# Successive substitutions in a minibinder against a DUF6318 protein

The target is a DUF6318 domain-containing protein from Actinomycetaceae.

Target sequence: MSEDSVAGAIAAGQYLFTLLDYATITGDIAPLSPLAGEQCDWCQHQIAKREETDFRPRQATVFSFSDARGRWNDPIAAYTVQFSVSHPPNPVMNRKGAEKTDRAEEFFVTMRIFRSGSNWIVDAVGMNDDILDGGV

Starting binder sequence: MKNLTLKEFMMLLLDYEVNGKKASEEERKEIKELLKKYGQSIQHDKEKFKKIIKEVREYAKEKGISDDDVDFVVRAFLIYSNSYRF

Here is the predicted structure of the unmutated complex.
């Protein structure tokens, strides 16, 4: 993850989900802030959601990653990283404190990630890109 | 470069990807502005973008670019948050 390489960018992208879990369990978003770029609307939404006064910390999601792939895109001076993210069924609590079980899900994630000094910055996150599903 | 249509812009990105072209600092600045410009408009007209992707795939075939490489570049262009899962 410390290396400016495709492998480092993939690791940084997956690490964002690990830090998201940490924030979910603890309510502590501070570790996310250096990695989550200010232009990353998805990232900032996740942070804001966990800063809400009625947010309730919950059990970790336990993400699994597969099919990771990355590429340097010289015209934008950033890596494009993609992988599948999955999680098993897990218990959650709604805002009213009622317990329920979230179903198992799998998502296809694409991220734009660049190196700034010694830090990785996630600049964008997109999920379940439906534009390509129609054969285009 | 700043007068490129969306289709021409997509073809330019593919050329950089396939030919290993290095972008100058000015080209990167212009490309980032075009990403912002067209990224915002695509959210409002996905059907138009799907038609443009078909034309880009035809161009890619002429250049010997794999469908997988085209898909990767298209996804890099389409990175928008429209899902707030988690």
């Amino acid at each position: 993850m410390s290396e400016d390489s495709v492998a480092g960018a993939i690791a940084a992208g997956q690490y964002l989900f690990t830090l998201l879990d940490y924030a979910t369990i603890t309510g502590d978003i501070a570790p996310l802030s250096p990695l989550a770029g200010e232009q990353c609307d998805w990232c900032q939404h996740q942070i804001a959601k966990r800063e809400e006064t009625d947010f309730r910390p919950r059990q970790a999601t336990v993400f699994s990653f597969s099919d990771a792939r990355g590429r340097w895109n010289d015209p934008i001076a950033a890596y494009t990283v993609q992988f599948s993210v999955s999680h098993p069924p897990n218990p959650v609590m709604n805002r009213k404190g009622a317990e329920k079980t979230d179903r198992a899900e799998e998502f296809f994630v694409t991220m734009r990630i660049f190196r700034s000094g010694s830090n990785w910055i996630v600049d964008a996150v997109g999920m379940n890109d439906d534009i390509l599903d129609g054969g285009v | 470069m700043k007068n490129l249509t969306l289709k021409e812009f997509m073809m330019l990105l593919l050329d950089y990807e396939v030919n290993g072209k290095k972008a100058s600092e000015e080209e990167r600045k212009e490309i980032k502005e075009l990403l912002k410009k067209y990224g915002q408009s695509i959210q409002h007209d996905k059907e138009k973008f799907k038609k443009i992707i078909k034309e880009v795939r035809e161009y890619a075939k002429e250049k010997g670019i794999s469908d997988d490489d085209v898909d990767f570049v298209v996804r890099a262009f389409l990175i928008y948050s429209n899902s707030y899962r988690f």

All structures here, and the binding outcomes drawn from them, are computed rather than measured.

## Step 1: F86L

The F86L variant's predicted affinity stays level with that of the starting design, our first incumbent. Phe86, the binder's last residue, rests among the target's Phe17, Leu20, Trp42, Phe63, Phe107 and Met127. Leucine leaves this hydrophobic cluster and touches the target's His45 instead. New contacts from the binder's Phe72, Tyr80 and Arg85 may compensate. Phe86 stays.

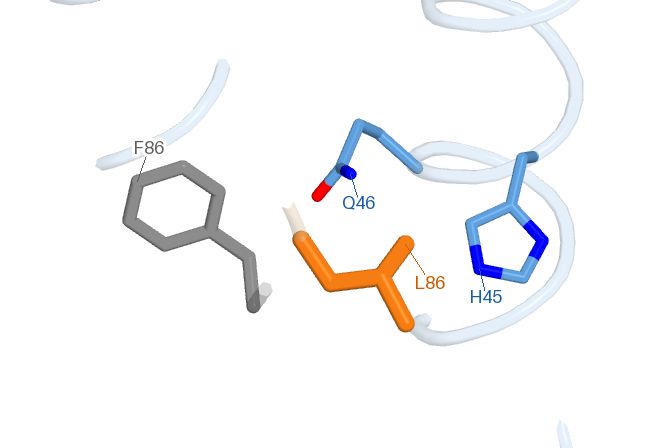
F86L beside target His45 and Gln46, with the old binder laid onto the new pose, the old side chain in gray, the new in orange and target residues in blue. The close-ups each come from a single predicted structure, whose polar contacts are dashed; the description keeps to bonds found in a majority of the models.

## Step 2: Y84K

The predicted effect of Y84K on target engagement is neutral. Tyr84, in the binder's C-terminal loop, lies against the target's Trp42 and His45. Lysine has no ring to offer them and only grazes the target's Asp41. The binder also settles into a somewhat different position, so the tyrosine's own contribution is hard to judge. The incumbent is unchanged.

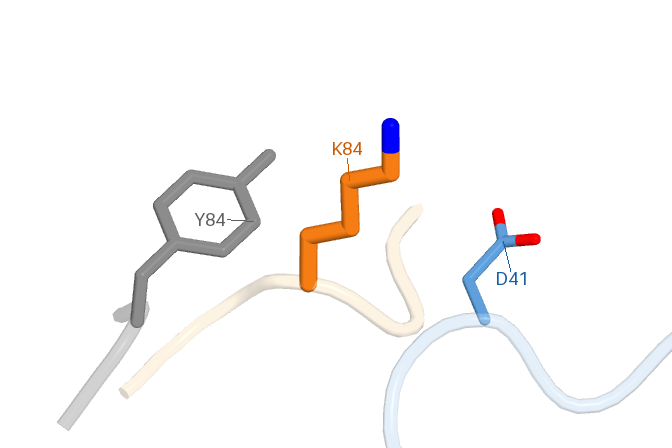
Y84K near target Asp41, with the old binder superimposed on the new pose.

## Step 3: R75L

Binding under R75L is predicted to improve. Arg75, on the binder's third helix, contacts the target's Phe108, Thr110 and Leu132 without forming a salt bridge. Leucine sits against the target's Gln82 and Thr110, while the binder's Asp68 and Asp71 gain salt bridges to the target's Arg71 and Arg69, respectively.

A plausible reading is that a compact nonpolar side chain suits these strands better than an unpaired positive charge, which is costly to shield from water. R75L becomes the incumbent.

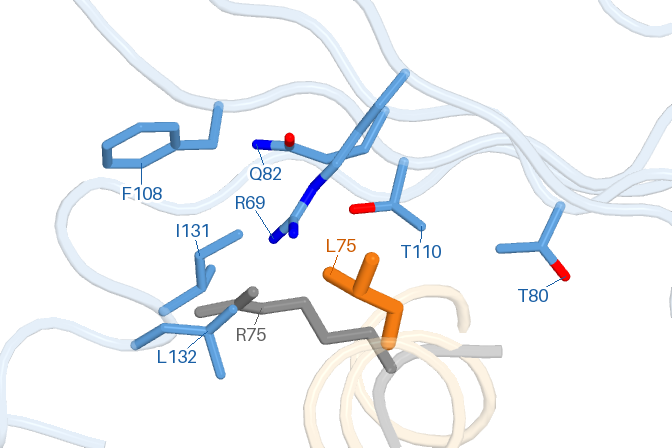
R75L with target Arg69, Thr80, Gln82, Phe108, Thr110, Ile131 and Leu132.

## Step 4: L78H

With L78H, the binder's modelled affinity stays where it was. Leu78, on the third helix, touches the target's Ile131 and uses its backbone to hydrogen-bond to the target's Asn128. Histidine still engages both and adds contact with the target's Leu132, including a hydrogen bond to its backbone. Such bonds replace bonds to water, so they need not bring a net gain. Leu78 is retained.

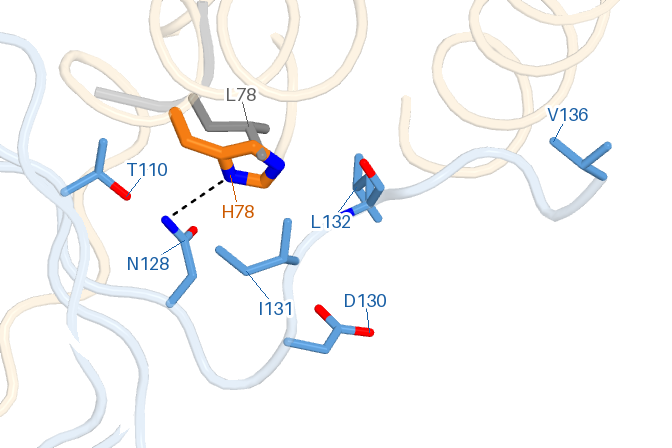
L78H with target Thr110, Asn128, Asp130, Ile131, Leu132 and Val136.

## Step 5: I79G

Predicted binding stays put with I79G. Ile79, on the binder's third helix, covers the target's Thr110, Met111, Arg112, Ala124 and Val125, and makes a backbone-to-backbone hydrogen bond with its Gly126. Glycine gives up all the side-chain packing but pairs with the target backbone at both Val125 and Gly126. That may offset the loss, although the contacts do not fully explain such tolerance. The incumbent keeps Ile79.

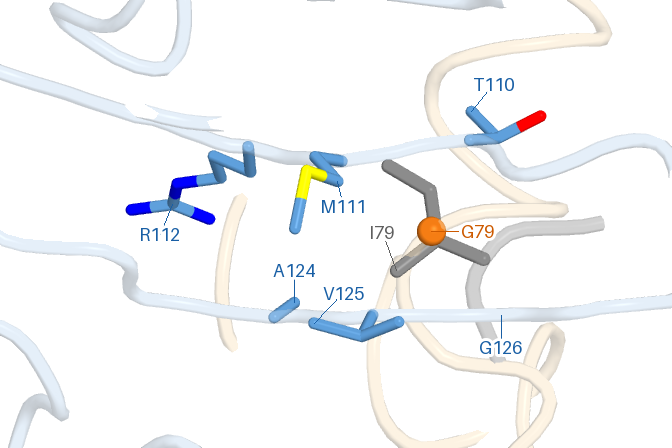
I79G with target Thr110, Met111, Arg112, Ala124, Val125 and Gly126.

## Step 6: N82R

The N82R variant's affinity probably matches the incumbent's in the model. Asn82, in the binder's C-terminal loop, only brushes the target's Val125, and arginine is equally marginal beside the target's Asn128. The new charge finds no partner, and the backbone bond from binder Ile79 to target Gly126 disappears without evident cost. N82R is not carried forward.

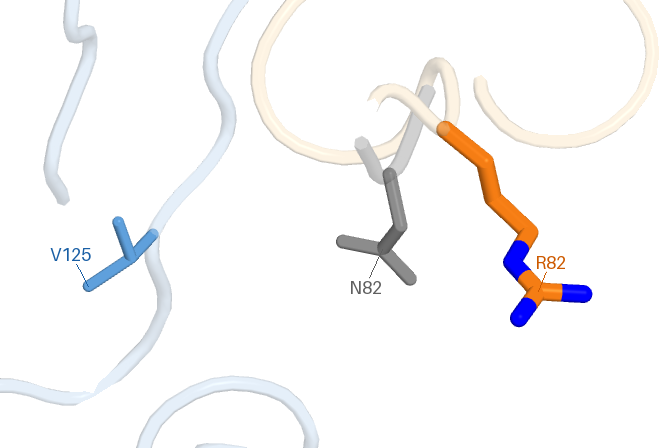
N82R near target Val125.

## Step 7: A23I

A23I leaves computed target engagement comparable to the incumbent's. Ala23, in the loop between the binder's first two helices, makes glancing contact with the target's Asp74 and Pro75. The larger isoleucine settles against that proline, a suitable nonpolar partner. However, the binder's Arg28 loses its salt bridge to the target's Asp74, among other changes, and gains and losses may cancel. Ala23 remains.

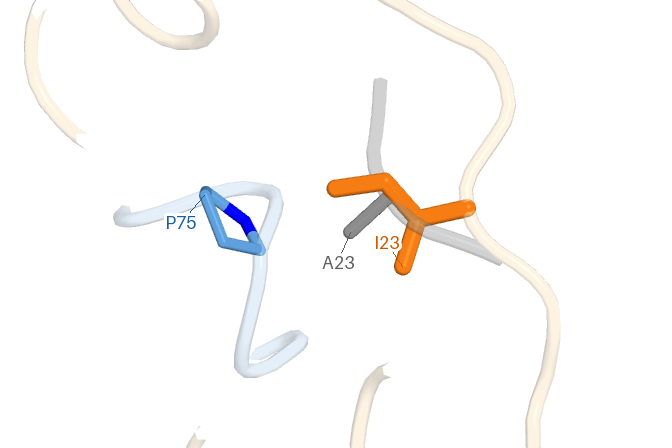
A23I beside target Pro75.

## Step 8: S81N

Binding under S81N is expected to be preserved. Ser81, just past the binder's third helix, hydrogen-bonds to the target's Asn128. Asparagine bonds to the backbone of the target's Met127 instead. One small polar side chain replaces another and one hydrogen bond replaces another, which is consistent with an even trade. The incumbent stands.

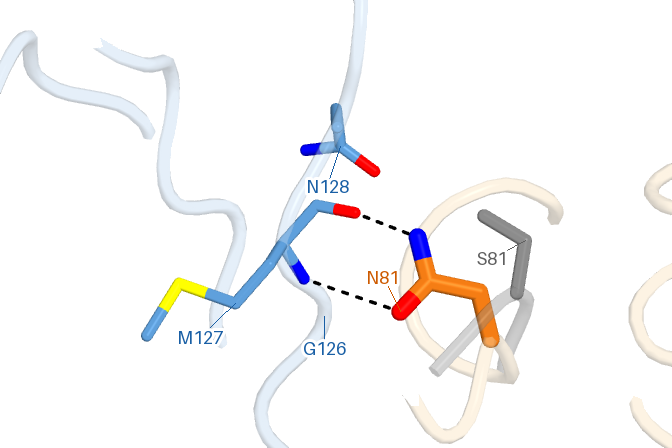
S81N with target Gly126, Met127 and Asn128.

## Step 9: E17Q

With E17Q, predicted affinity holds steady. Glu17, on the binder's first helix, forms a salt bridge with the target's Arg71 and a hydrogen bond with its Asn73. Glutamine has nearly the same shape but no charge: it keeps the hydrogen bond and still lies against the arginine. The charge therefore seems dispensable here. Glu17 is kept.

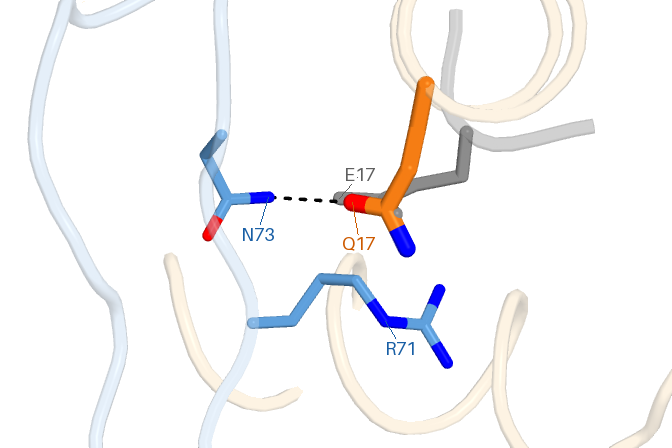
E17Q with target Arg71 and Asn73.

## Step 10: K54H

What happens with K54H is that modelled binding hardly moves. At this position on the binder's second helix, neither lysine nor histidine keeps hold of the target, so the chemistry probably matters little. The binder's nearby Arg57 gains a hydrogen bond to the backbone of the target's Gly135, to no clear benefit. The substitution is set aside.

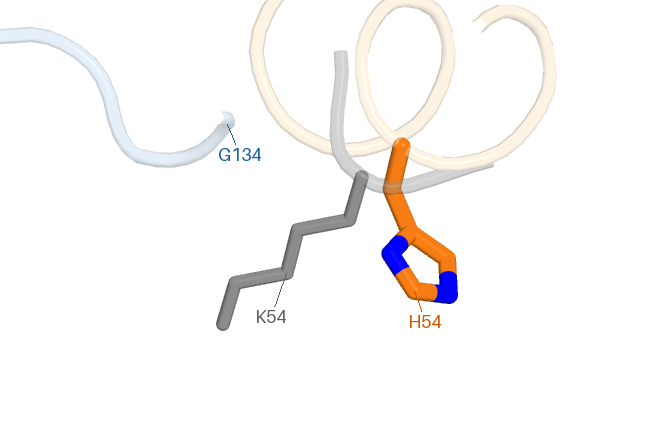
K54H near target Gly134.

## Step 11: S81M

The S81M variant's affinity is predicted to stay level with the incumbent's. Methionine cannot reproduce the hydrogen bond from the binder's Ser81 to the target's Asn128, and it only skims that residue and the adjacent Met127. Since serine, asparagine and methionine all perform alike, a hydrogen bond from this loop position appears optional. Ser81 stays.

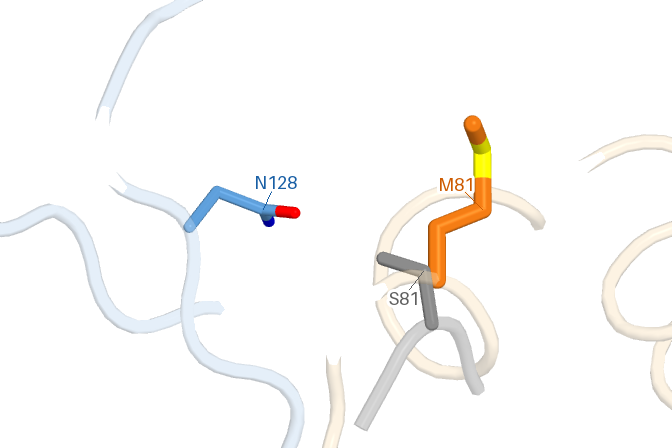
S81M beside target Asn128.

## Step 12: F86I

The computed effect of F86I on target engagement is negligible. In the incumbent, the terminal Phe86 contacts the target's Phe17, Trp42, Phe63, Phe107 and Met127. Isoleucine remains in the cluster, against Phe17, Trp42 and Phe63, and its backbone hydrogen-bonds to the target's Gln46 as well as Lys49. Together with F86L, this suggests that the binder does not depend on an aromatic ring here. The incumbent retains Phe86.

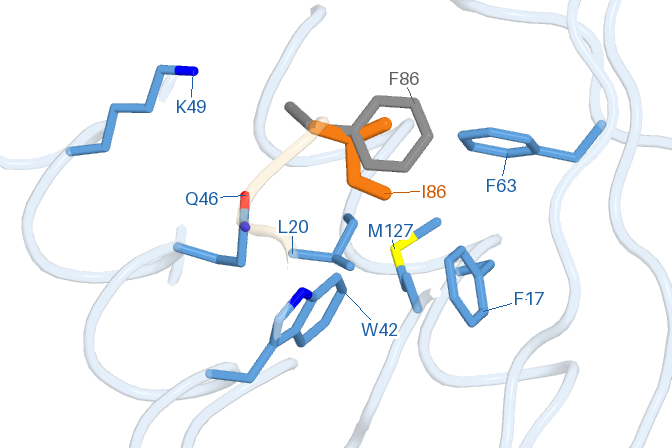
F86I with target Phe17, Leu20, Trp42, Gln46, Lys49, Phe63 and Met127.

## Step 13: A76M

Binding under A76M is improved in the prediction. In the incumbent, Ala76 on the third helix makes no lasting contact with the target. Methionine reaches the target's Asn73 and Ile76. Other contacts appear too, including binder Leu13 with target Pro75 and binder Ile79 with target Thr80, while two salt bridges elsewhere are lost.

The likely explanation is that a long, flexible, nonpolar side chain fills space that alanine leaves empty. A76M joins R75L in the incumbent.

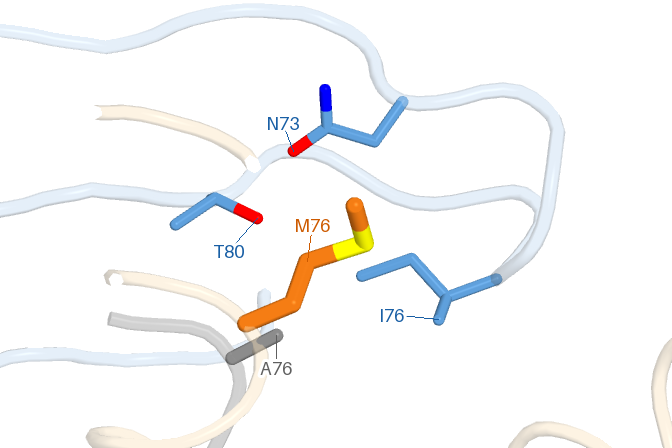
A76M with target Asn73, Ile76 and Thr80.

## Step 14: F72Q

With F72Q, the binder's predicted affinity falls. Phe72, on the third helix, spreads over the target's Arg69, Gly70, Arg71 and Thr80. Glycine's lack of a side chain lets a flat ring approach a strand closely, and arginines offer good surfaces alongside it. Of these partners, glutamine keeps only Arg71, adding a hydrogen bond to the target's Asn73. That bond apparently cannot repay the lost coverage, and Phe72 stays.

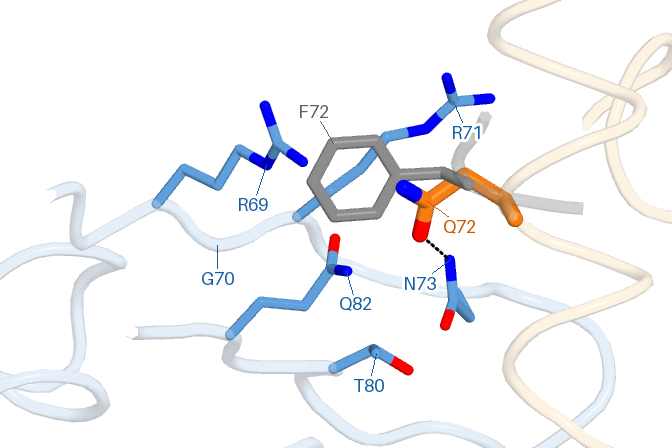
F72Q with target Arg69, Gly70, Arg71, Asn73, Thr80 and Gln82.

## Step 15: Y80L

Modelled binding goes down with Y80L. Tyr80, at the end of the binder's third helix, leans on the target's Ala124, whereas leucine has no persistent partner. The binder's Leu78 and Ile79 also lose contact with the target's Thr110 and Thr80, respectively, and new salt bridges from the binder's Asp68 do not make up the difference. The tyrosine may help seat this whole end of the helix. It remains in the incumbent.

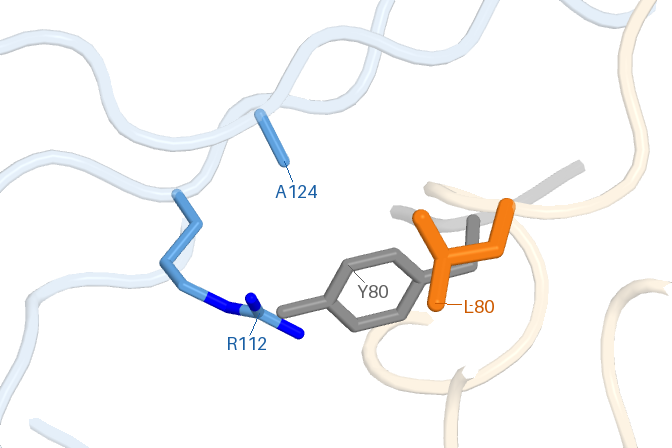
Y80L with target Arg112 and Ala124.

## Step 16: M76N

The M76N variant's predicted affinity sinks below the incumbent's. Asparagine on the third helix hydrogen-bonds to the target's Asn73 and Thr80, but gives up methionine's packing against the target's Asn73 and Ile76. Methionine has now outperformed both a smaller nonpolar residue and a polar one, which suggests that this site rewards nonpolar reach. Met76 is retained.

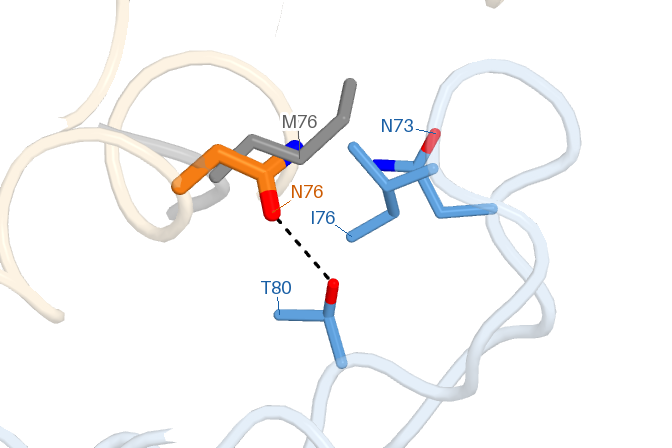
M76N with target Asn73, Ile76 and Thr80.

## Step 17: F72N

F72N reduces computed target engagement relative to the incumbent. Like glutamine, asparagine touches the target's Arg71 and hydrogen-bonds to its Asn73, abandoning the ring's contacts with target Arg69, Gly70 and Thr80. The binder's neighboring Asp71 again stops resting against that Arg69. Two amides of different length fare poorly in the same way, pointing to the lost ring surface as the probable cause. Phe72 is kept.

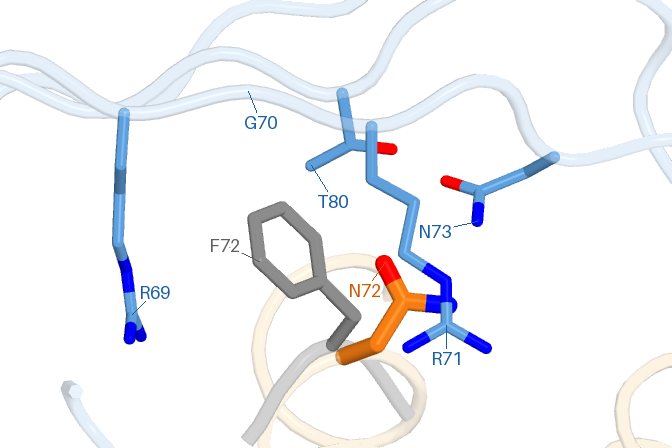
F72N with target Arg69, Gly70, Arg71, Asn73 and Thr80.

## Step 18: K32L

Binding under K32L is predicted to strengthen. Lys32, on the binder's second helix, hydrogen-bonds to the target's Gln39 and forms a salt bridge with its Asp123, but also places a positive charge close to the target's Arg112. Leucine surrenders both polar interactions and nestles against the target's Ile76 and Arg112.

Relief of repulsion and added nonpolar contact probably outweigh the lost bonds, though this substitution cannot separate the two benefits. K32L enters the incumbent.

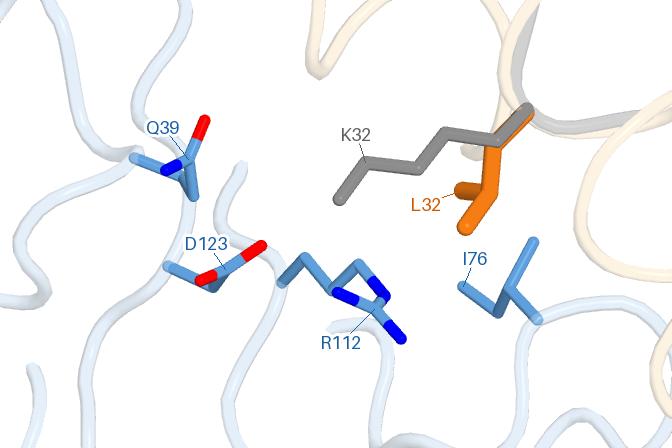
K32L with target Gln39, Ile76, Arg112 and Asp123.

## The design carrying K32L+R75L+A76M

The best design overall is K32L+R75L+A76M. Its interface is modelled with confidence, and it is predicted to bind far better than the starting design.

Final binder sequence: MKNLTLKEFMMLLLDYEVNGKKASEEERKEILELLKKYGQSIQHDKEKFKKIIKEVREYAKEKGISDDDVDFVVLMFLIYSNSYRF

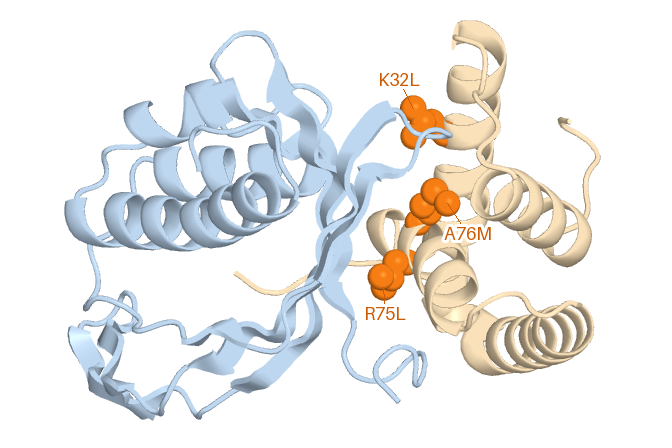
The whole final complex, with the target in pale blue, the binder in pale orange and side chains that differ from the start as orange spheres.

## What this target wants from a binder

The predictions favor nonpolar coverage of the target's strands and the loop bearing its Ile76, supplied mainly by the binder's third helix. At binder position 72 they favor a broad ring over target Arg69, Gly70, Arg71 and Thr80. Position 75 suits a compact hydrophobic residue against target Gln82 and Thr110, and position 76 a long one reaching target Asn73 and Ile76. Position 80, beside target Ala124, prefers tyrosine to leucine. On the second helix, position 32 suits an uncharged, nonpolar side chain against target Ile76 and Arg112.

Salt bridges surround this core, linking binder Asp69 to target Arg71, binder Asp71 to target Arg69, and binder Arg28 to target Asp74, though these binder positions are untested. Binder positions 17, 23, 54, 78, 79, 81, 82, 84 and 86 tolerate the substitutions tried, even where the original residue makes extensive contact.

The predictions argue against a positive charge crowding the target's Arg112, an unpaired arginine at binder position 75, and trading the packing at binder positions 72 and 76 for amide hydrogen bonds.